Changing an antibody Fv against a Takahashivirus HTH cro/C1-type protein

The starting design is an antibody Fv that sits with its heavy-chain loops against an HTH cro/C1-type domain-containing protein from Takahashivirus. All structures and binding outcomes here are computed, and none has been measured.

Target: MEHSFCPECYEMRDFNEVFKSDTFNFYGQEIEITSRFLECTICGEEITDPKRIDENFIKAYTKYRNENNLLHSEEIKNIREKKNLSQEEFAEILGCSKRTIQRIETGALQTKEQDKKIRELV

Starting design: VH: QVQLVQSGAEVKKPGSSVKVSCKASGGTFSKYEISWVRQAPGQGLEWMGGILLIFDSTNYAQKFQGRVTITADESTSTAYMELSSLRSEDTAVYYCARVIYPLQNVPNDVVWGQGTMVTVSS VL: QSVLTQPPSVSGAPGQRVTISCTGGNSKIFSGNYVHWYQQLPGAAPKLLIYGGSNRASGVPDRFSGSQSGTSASLAITGLQADDEADYYCQSGDDSTDTQFFGGGTQLTVL

The two are predicted to dock like this:
């Protein structure tokens, strides 16, 4: 049971954990997961857990990576560091921005083409 | 549950600077990516730039490069946008937004501040 | 002049279908990049409707849909309602510089 601000009640309330089927579309592929939400015990308003706002996306990212044999974010970061590449240099190799590399290293999905390029550095 | 509350309206003279604040509540501020978008009266939306807090990494639209500075203060959970050398055409509502990018440059979840009106007149 | 081109206005009667286009001209920014759509009701902050070309944001009814080919995108609204009267913006970016661009906006009038 979590204590958080309820936007519907406009007050601090207690929330129960609830689990629901959720579907994401990543690069044209549907990914179905069980998402976690918090439900207000007074009015039933559903929110994402403010302390874990990325949790459902991370779960979906992991499933997509596993289904497509893609490198996980930590592996990508490790490859870059072992090659002594800055995020800027890595971005140039992949044909994207430094910010895109930063997002990928913190969980965002690389494309299959980017994944191939990263693996070729190994 | 994530809320962004911006500072109040401002009236400025040409040539001066304005610093708009954006205070976040809920979630873990250090994980936020914050964008700044403005809208002149009767006009469209215009992206100004953003900051990815975990890397303290900023990027700016070419139009504003050299005049805009985006910063954040983790201790107060507040992001700032400062625009210098103000002109009458800088009169606009300025929005902050917390954005999640599950796919590079693809926003999936956007929470907007209420907007801050900045009027530049002599 | 916006990098992304939208019609300035569209209109439709209640219950009808309208579409709003978004094109990048010959810009490489649009090619290979997804397009996103925002709704802005009068006096309000924008709200994300469609992301990644065709995904609906949370709470968005299925009568809103997005489609995208390599050089253009379209937002479709079916079963048009009076509450749909708003401004609609497309957005896309440049992956190589991580910059964002909005279209000029389209004012939807429900007649």
């Amino acid at each position: 049971m979590e204590h958080s601000f309820c936007p519907e009640c406009y007050e601090m309330r207690d929330f129960n954990e609830v689990f629901k089927s959720d579907t994401f579309n990543f690069y044209g592929q549907e990914i179905e997961i069980t998402s976690r939400f918090l439900e207000c015990t007074i009015c039933g308003e559903e929110i994402t857990d403010p302390k874990r706002i990325d949790e459902n996306f991370i779960k979906a990212y992991t499933k997509y990576r596993n289904e497509n044999n893609l490198l996980h974010s930590e592996e990508i970061k490790n490859i870059r560091e072992k090659k002594n590449l800055s995020q800027e240099e890595f971005a140039e190799i992949l044909g994207c921005s430094k910010r895109t590399i930063q997002r990928i290293e913190t969980g965002a999905l690389q494309t299959k083409e980017q994944d191939k390029k990263i693996r070729e550095l190994v | 549950q994530v809320q962004l509350v911006q500072s109040g309206a401002e009236v400025k003279k040409p040539g001066s600077s304005v610093k708009v604040s954006c205070k976040a509540s809920g979630g873990t501020f250090s994980k936020y990516e914050i964008s700044w978008v403005r809208q002149a009266p009767g006009q469209g939306l215009e992206w100004m730039g953003g900051i990815l807090l975990i890397f303290d990494s900023t990027n700016y639209a070419q139009k504003f490069q050299g005049r805009v500075t985006i910063t954040a203060d983790e201790s107060t959970s507040t992001a700032y946008m400062e625009l210098s050398s103000l002109r009458s055409e800088d009169t606009a509502v300025y929005y902050c937004a917390r954005v999640i990018y599950p796919l590079q440059n693809v926003p999936n979840d956007v929470v907007w501040g209420q907007g801050t009106m900045v009027t530049v007149s002599s | 002049q916006s990098v992304l081109t939208q019609p300035p206005s569209v209109s439709g009667a209640p219950g009808q279908r309208v579409t709003i286009s978004c094109t990048g001209g010959n810009s490489k920014i649009f090619s290979g990049n997804y397009v996103h759509w925002y709704q802005q009701l009068p006096g309000a902050a924008p709200k994300l409707l469609i992301y990644g070309g065709s995904n609906r944001a949370s709470g968005v009814p299925d009568r809103f849909s997005g489609s995208q080919s390599g050089t253009s995108a379209s937002l479709a609204i079916t079963g048009l309602q009076a509450d749909d009267e708003a401004d609609y913006y497309c957005q896309s970016g440049d992956d190589s510089t991580d910059t964002q661009f909005f279209g000029g906006g389209t004012q939807l009038t429900v007649l």

Binder residues carry H: or L: for the heavy or light chain, and target residues have no prefix. Numbering runs sequentially along each chain, not by an antibody scheme.

H:Glu33 and L:Asp98 form salt bridges with Arg99 and Arg103 on a target helix, while CDR-H2 lies against Arg99, Gln102 and Thr106. CDR-H3 reaches Phe26, Tyr27, Phe57, Tyr61 and Leu109. Each mutant is compared with the baseline, the best design so far, which is initially this one.

The first mutant combines H:F55I and L:D98S, and is predicted to bind more weakly. In the baseline, H:Phe55 rests against Gln102 and Thr106, and L:Asp98 pairs with both arginines. The mutant cannot be placed reliably, so its contacts are unknown. Losing either the ring or the charge could be responsible, and neither change is kept.

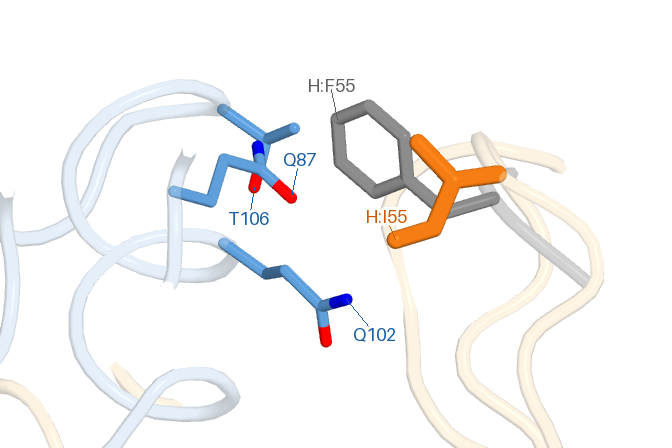
H:F55I near Gln87, Gln102 and Thr106, with the old side chain gray, the new one orange and target residues blue. Each close-up shows one of several predicted models, with close polar atoms joined by dashes; the text goes by what most predictions agree on, which may be fewer bonds.

If H:Y101D and H:Q104G are made in CDR-H3, binding is likely to be comparable. H:Tyr101 lies against Arg103, while H:Gln104 hydrogen bonds to Tyr27, Gln114 and the Leu109 backbone. Neither replacement holds a steady contact. The pose shifts, and new packing of H:Ser57 and H:Asn59 against Arg99 may offset the losses. The baseline stands.

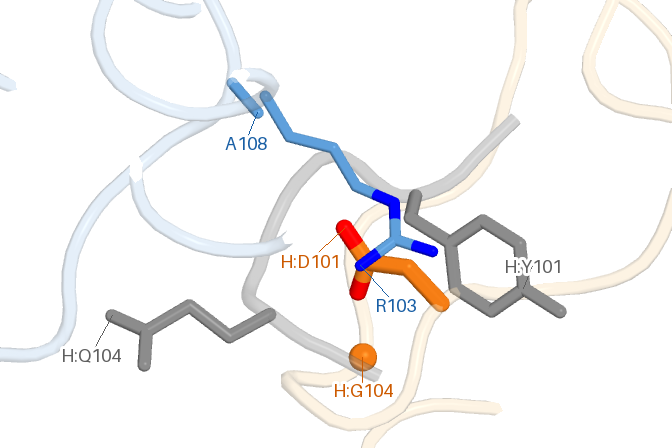
H:Y101D and H:Q104G with Arg103 and Ala108, the old binder laid onto the new pose.

With H:G27N and L:S96T, predicted binding holds. The CDR-H1 change gives up a backbone hydrogen bond to Pro50, and neither serine nor threonine at L:96 steadily touches the target. Elsewhere, L:Asn55 gains a hydrogen bond to the Asn25 backbone. The Pro50 bond appears dispensable, but the pair is not adopted.

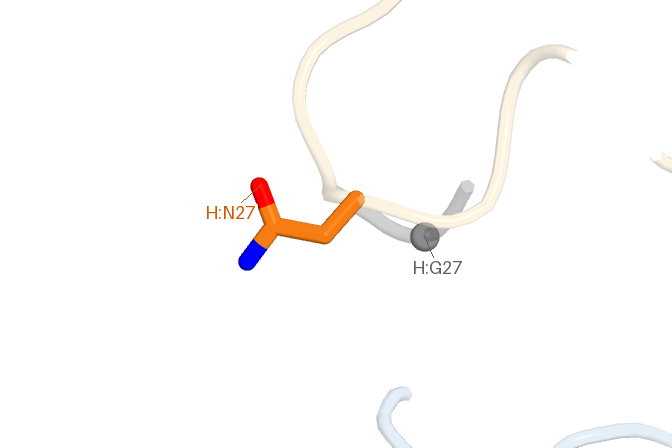
H:G27N, with the old binder laid onto the new pose and no target residue close enough to draw.

For modelled binding, H:F55T with H:L103Y makes little difference. The smaller H:Thr55 keeps Gln102 but loses Thr106. At H:103, tyrosine still meets Phe26 and Tyr27 but lacks leucine's contact with Leu109. A ring at H:55 thus seems optional, at least in this pairing. The baseline is unchanged.

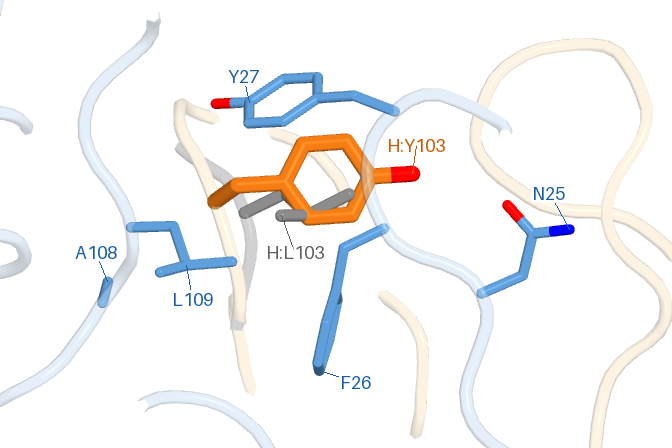
H:L103Y beside Asn25, Phe26, Tyr27, Ala108 and Leu109.

All told, the H:G27R mutant is expected to bind no differently. Arginine trades glycine's bond to Pro50 for one to the Lys51 backbone, and L:Asp98 loses its salt bridge to Arg99. As with asparagine, H:27 seems tolerant, and glycine stays.

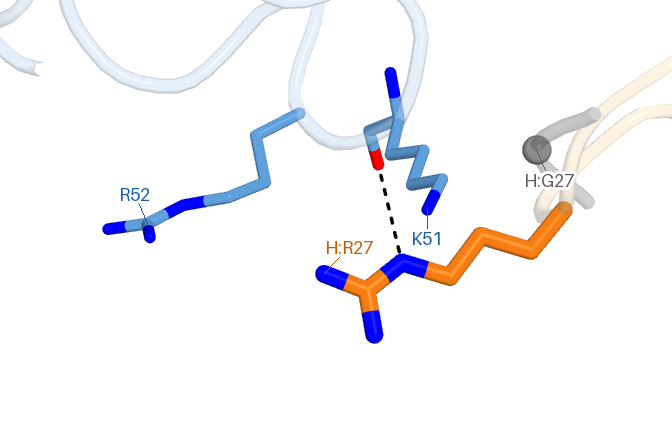
H:G27R near Lys51 and Arg52, the old binder laid onto the new pose.

Making H:T58D and H:N105G is likely to leave binding comparable. Both threonine and aspartate at H:58 only graze Arg99, so the added charge finds no firm partner. Glycine at H:105 drops asparagine's hydrogen bond to Arg103, which appears expendable here. Neither change is carried forward.

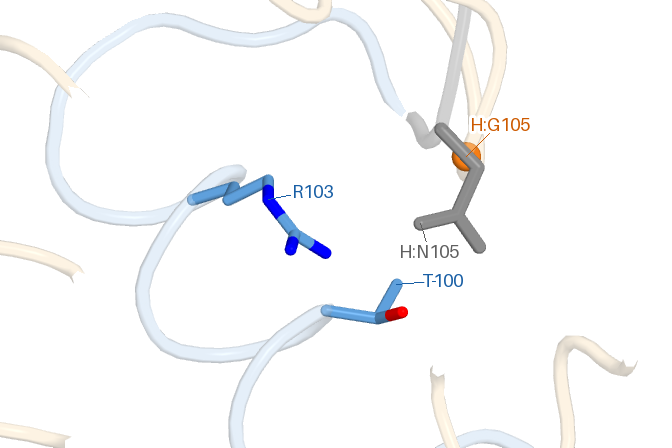
H:N105G with Thr100 and Arg103.

With L:D98L alone, predicted binding worsens. Leucine is close to aspartate in size but cannot form its salt bridges to Arg99 and Arg103, and no dependable pose emerges. The arginines probably need a negative partner at this CDR-L3 position, which would also fit the result for the pair containing L:D98S. Aspartate stays.

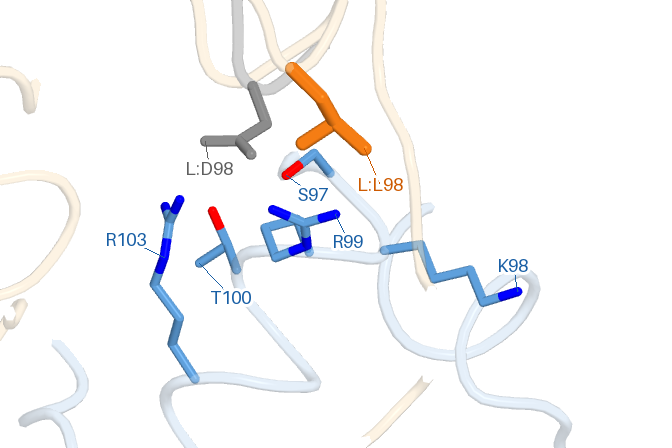
L:D98L with Ser97, Lys98, Arg99, Thr100 and Arg103, the mutant laid onto the baseline pose.

For computed binding, H:S57P with L:S96G is harmful. H:Ser57 hydrogen bonds to Gln102 and, through its backbone, to Arg99, whereas L:Ser96 has no steady contact. Proline removes the hydroxyl and constrains CDR-H2, making it a plausible cause, but glycine could also loosen CDR-L3. The mutant's placement is too uncertain to say, and both changes are dropped.

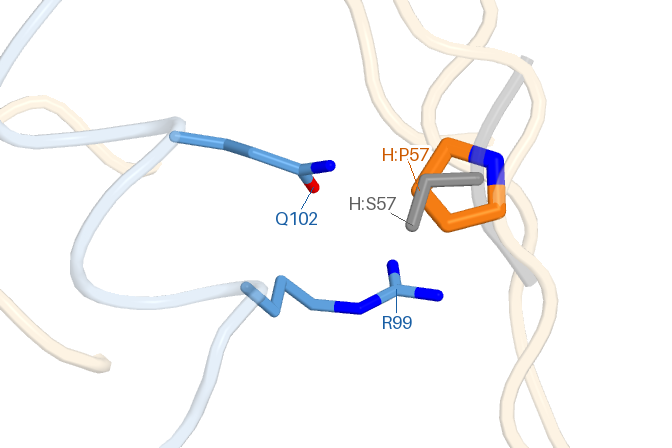
H:S57P beside Arg99 and Gln102.

The mutant carrying H:E33Q and L:D95L is predicted to bind far more weakly. H:Glu33 bridges Arg99 and Arg103, while L:Asp95 only brushes Cys96, Ser97 and Thr100. Both changes remove negative charge near the arginines, and the model no longer settles on a pose. The glutamate's salt bridges make it the likelier cause, though it is not tested alone. The baseline remains.

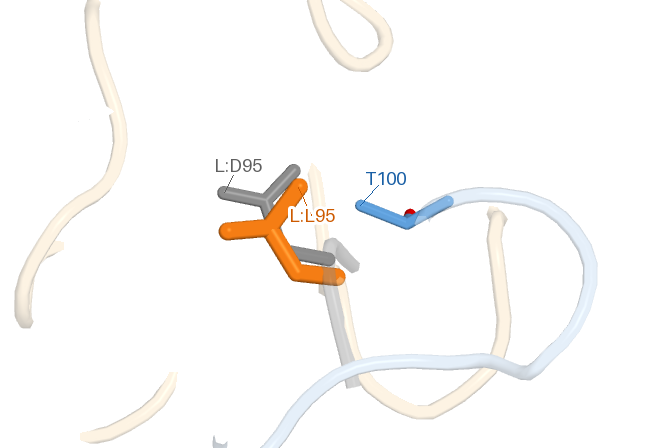
L:D95L near Thr100.

If L:S96H is made, binding is expected to be similar. Histidine reaches farther than serine, touching Gly95 and hydrogen bonding to its backbone, but the salt bridge from L:Asp98 to Arg99 is lost. A new contact need not bring a net gain, and serine is retained.

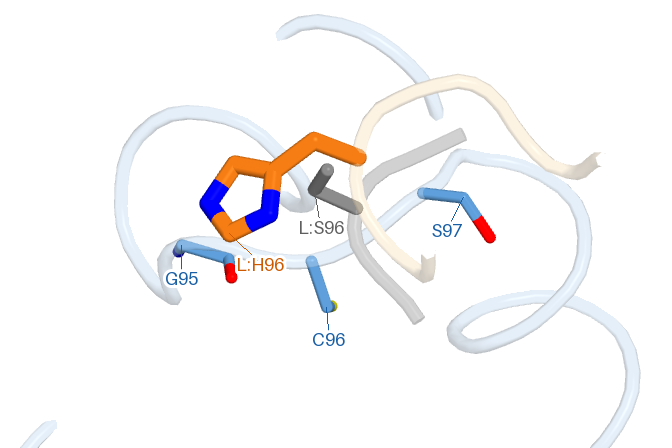
L:S96H with Gly95, Cys96 and Ser97.

With H:P102G and H:Q104G together, predicted binding improves. Glycine at H:102 gives up proline's contact with Tyr61 but keeps the backbone hydrogen bond to Leu109. At H:104, glutamine's hydrogen bonds give way to glancing contacts. Meanwhile, H:Asn108 gains a hydrogen bond to Tyr61, L:Asn55 bonds to the Asn25 backbone, and H:Asn59 replaces H:Leu52 against Arg99.

A more flexible CDR-H3 may settle better, though the contacts alone do not explain the gain. H:Q104G brought no advantage alongside H:Y101D, so the credit belongs to this pair, which enters the baseline.

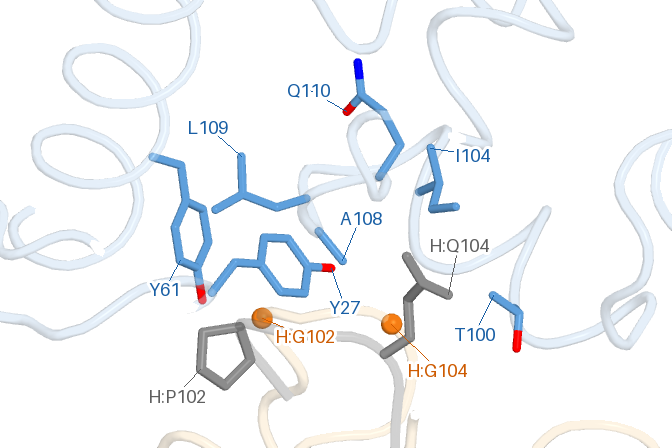
H:P102G and H:Q104G with Tyr27, Tyr61, Thr100, Ile104, Ala108, Leu109 and Gln110.

Adding H:L103F is beneficial for modelled binding. Phenylalanine meets the same Phe26, Tyr27 and Leu109 as leucine, and the H:Gly104 backbone gains a hydrogen bond to Tyr27. A larger nonpolar ring probably fits this aromatic patch more fully. The earlier tyrosine gave no gain, but it carried a hydroxyl, came with H:F55T and lacked the flanking glycines. H:L103F joins the baseline.

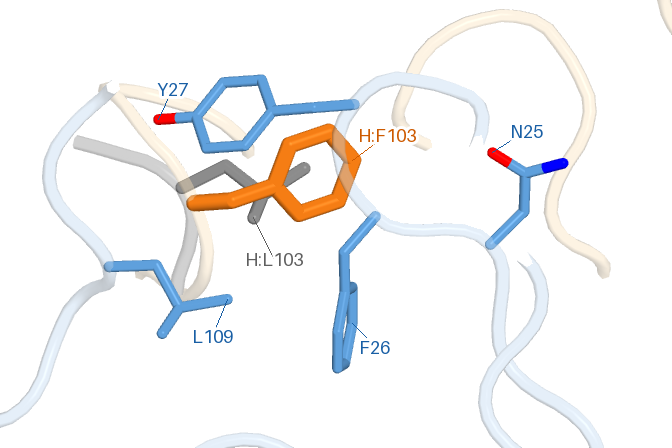
H:L103F among Asn25, Phe26, Tyr27 and Leu109.

All told, the mutant with H:I100V and H:Y101L is predicted to bind more weakly. In this baseline, H:Ile100 only skims Asp54 and Tyr61, and H:Tyr101 lies against Arg103. Valine now meets Ile53 and Asp54, while leucine leaves Arg103 for Asp54, Ile58 and Gly107. Losing a ring against arginine may cost more than the new packing returns. However, the earlier mutant containing H:Y101D held level, so any such cost depends on context. The pair is set aside.

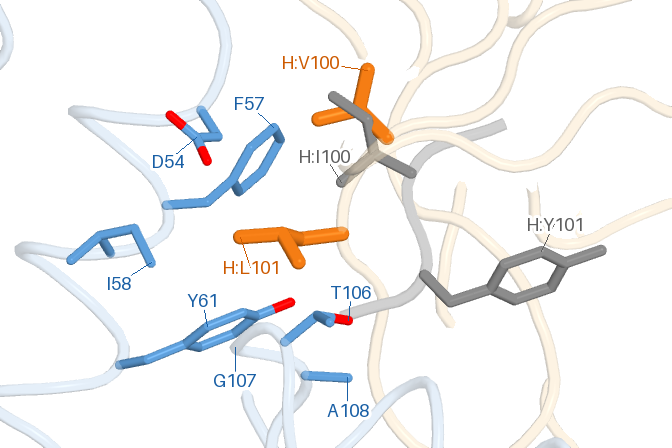
H:I100V and H:Y101L with Asp54, Phe57, Ile58, Tyr61, Thr106, Gly107 and Ala108.

If H:Y32L and H:I100V are made, binding is likely to be better. Leucine at H:32 gives up tyrosine's contact with Ile53, and valine skims Asp54 and Tyr61 as isoleucine does. H:Arg98 gains a salt bridge to Asp54, although H:Asp109 also comes close to that like charge and L:Asp95 loses a hydrogen bond to Thr100. The smaller side chains may make room for the salt bridge, but neither is tested alone. Both are kept.

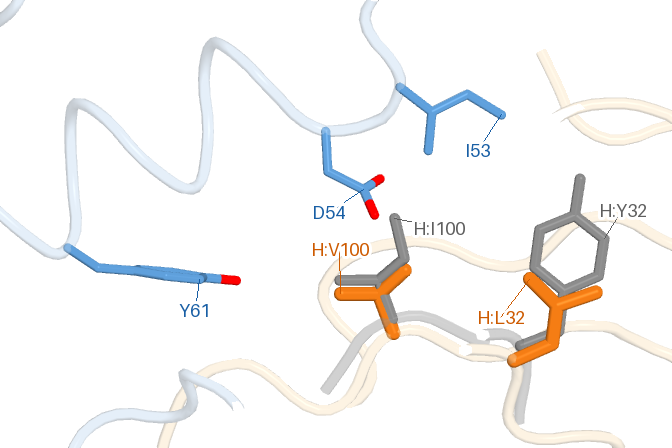
H:Y32L and H:I100V with Ile53, Asp54 and Tyr61.

This mutant is the best design overall. It carries H:Y32L, H:I100V, H:P102G, H:L103F and H:Q104G, has a confidently modelled interface, and is predicted to bind far better than the start.

Final design: VH: QVQLVQSGAEVKKPGSSVKVSCKASGGTFSKLEISWVRQAPGQGLEWMGGILLIFDSTNYAQKFQGRVTITADESTSTAYMELSSLRSEDTAVYYCARVVYGFGNVPNDVVWGQGTMVTVSS VL: QSVLTQPPSVSGAPGQRVTISCTGGNSKIFSGNYVHWYQQLPGAAPKLLIYGGSNRASGVPDRFSGSQSGTSASLAITGLQADDEADYYCQSGDDSTDTQFFGGGTQLTVL

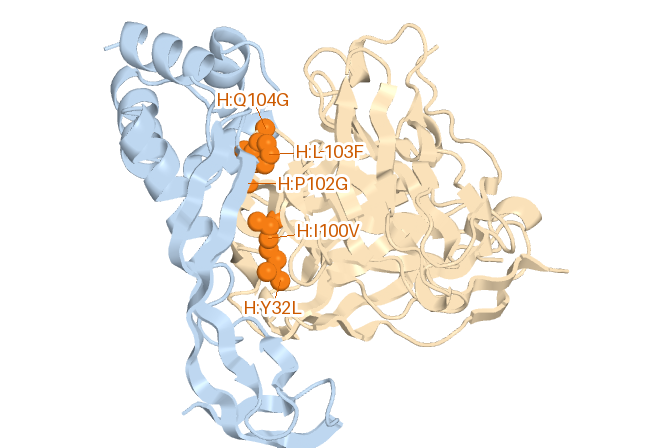
The final complex, with the target pale blue, the binder pale orange and side chains that differ from the start as orange spheres.

Against this target, the predictions favor acidic side chains facing Arg99 and Arg103, with the clearest evidence for L:Asp98 and shared evidence for H:Glu33 and L:Asp95. They favor phenylalanine at H:103 against Phe26, Tyr27 and Leu109, flanked by glycines whose backbones hydrogen bond to the target. The best model also keeps H:Tyr101 against Arg103 and H:Ser57 bonded to Arg99 and Gln102, and it pairs H:Arg98 with Asp54 alongside smaller nonpolar residues at H:32 and H:100.

Substitutions at H:27 and L:96 offer no predicted gain. Above all, the predictions argue against removing negative charge opposite the arginines. More tentatively, since each was tried only in a pair, they argue against proline at H:57 and leucine at H:101.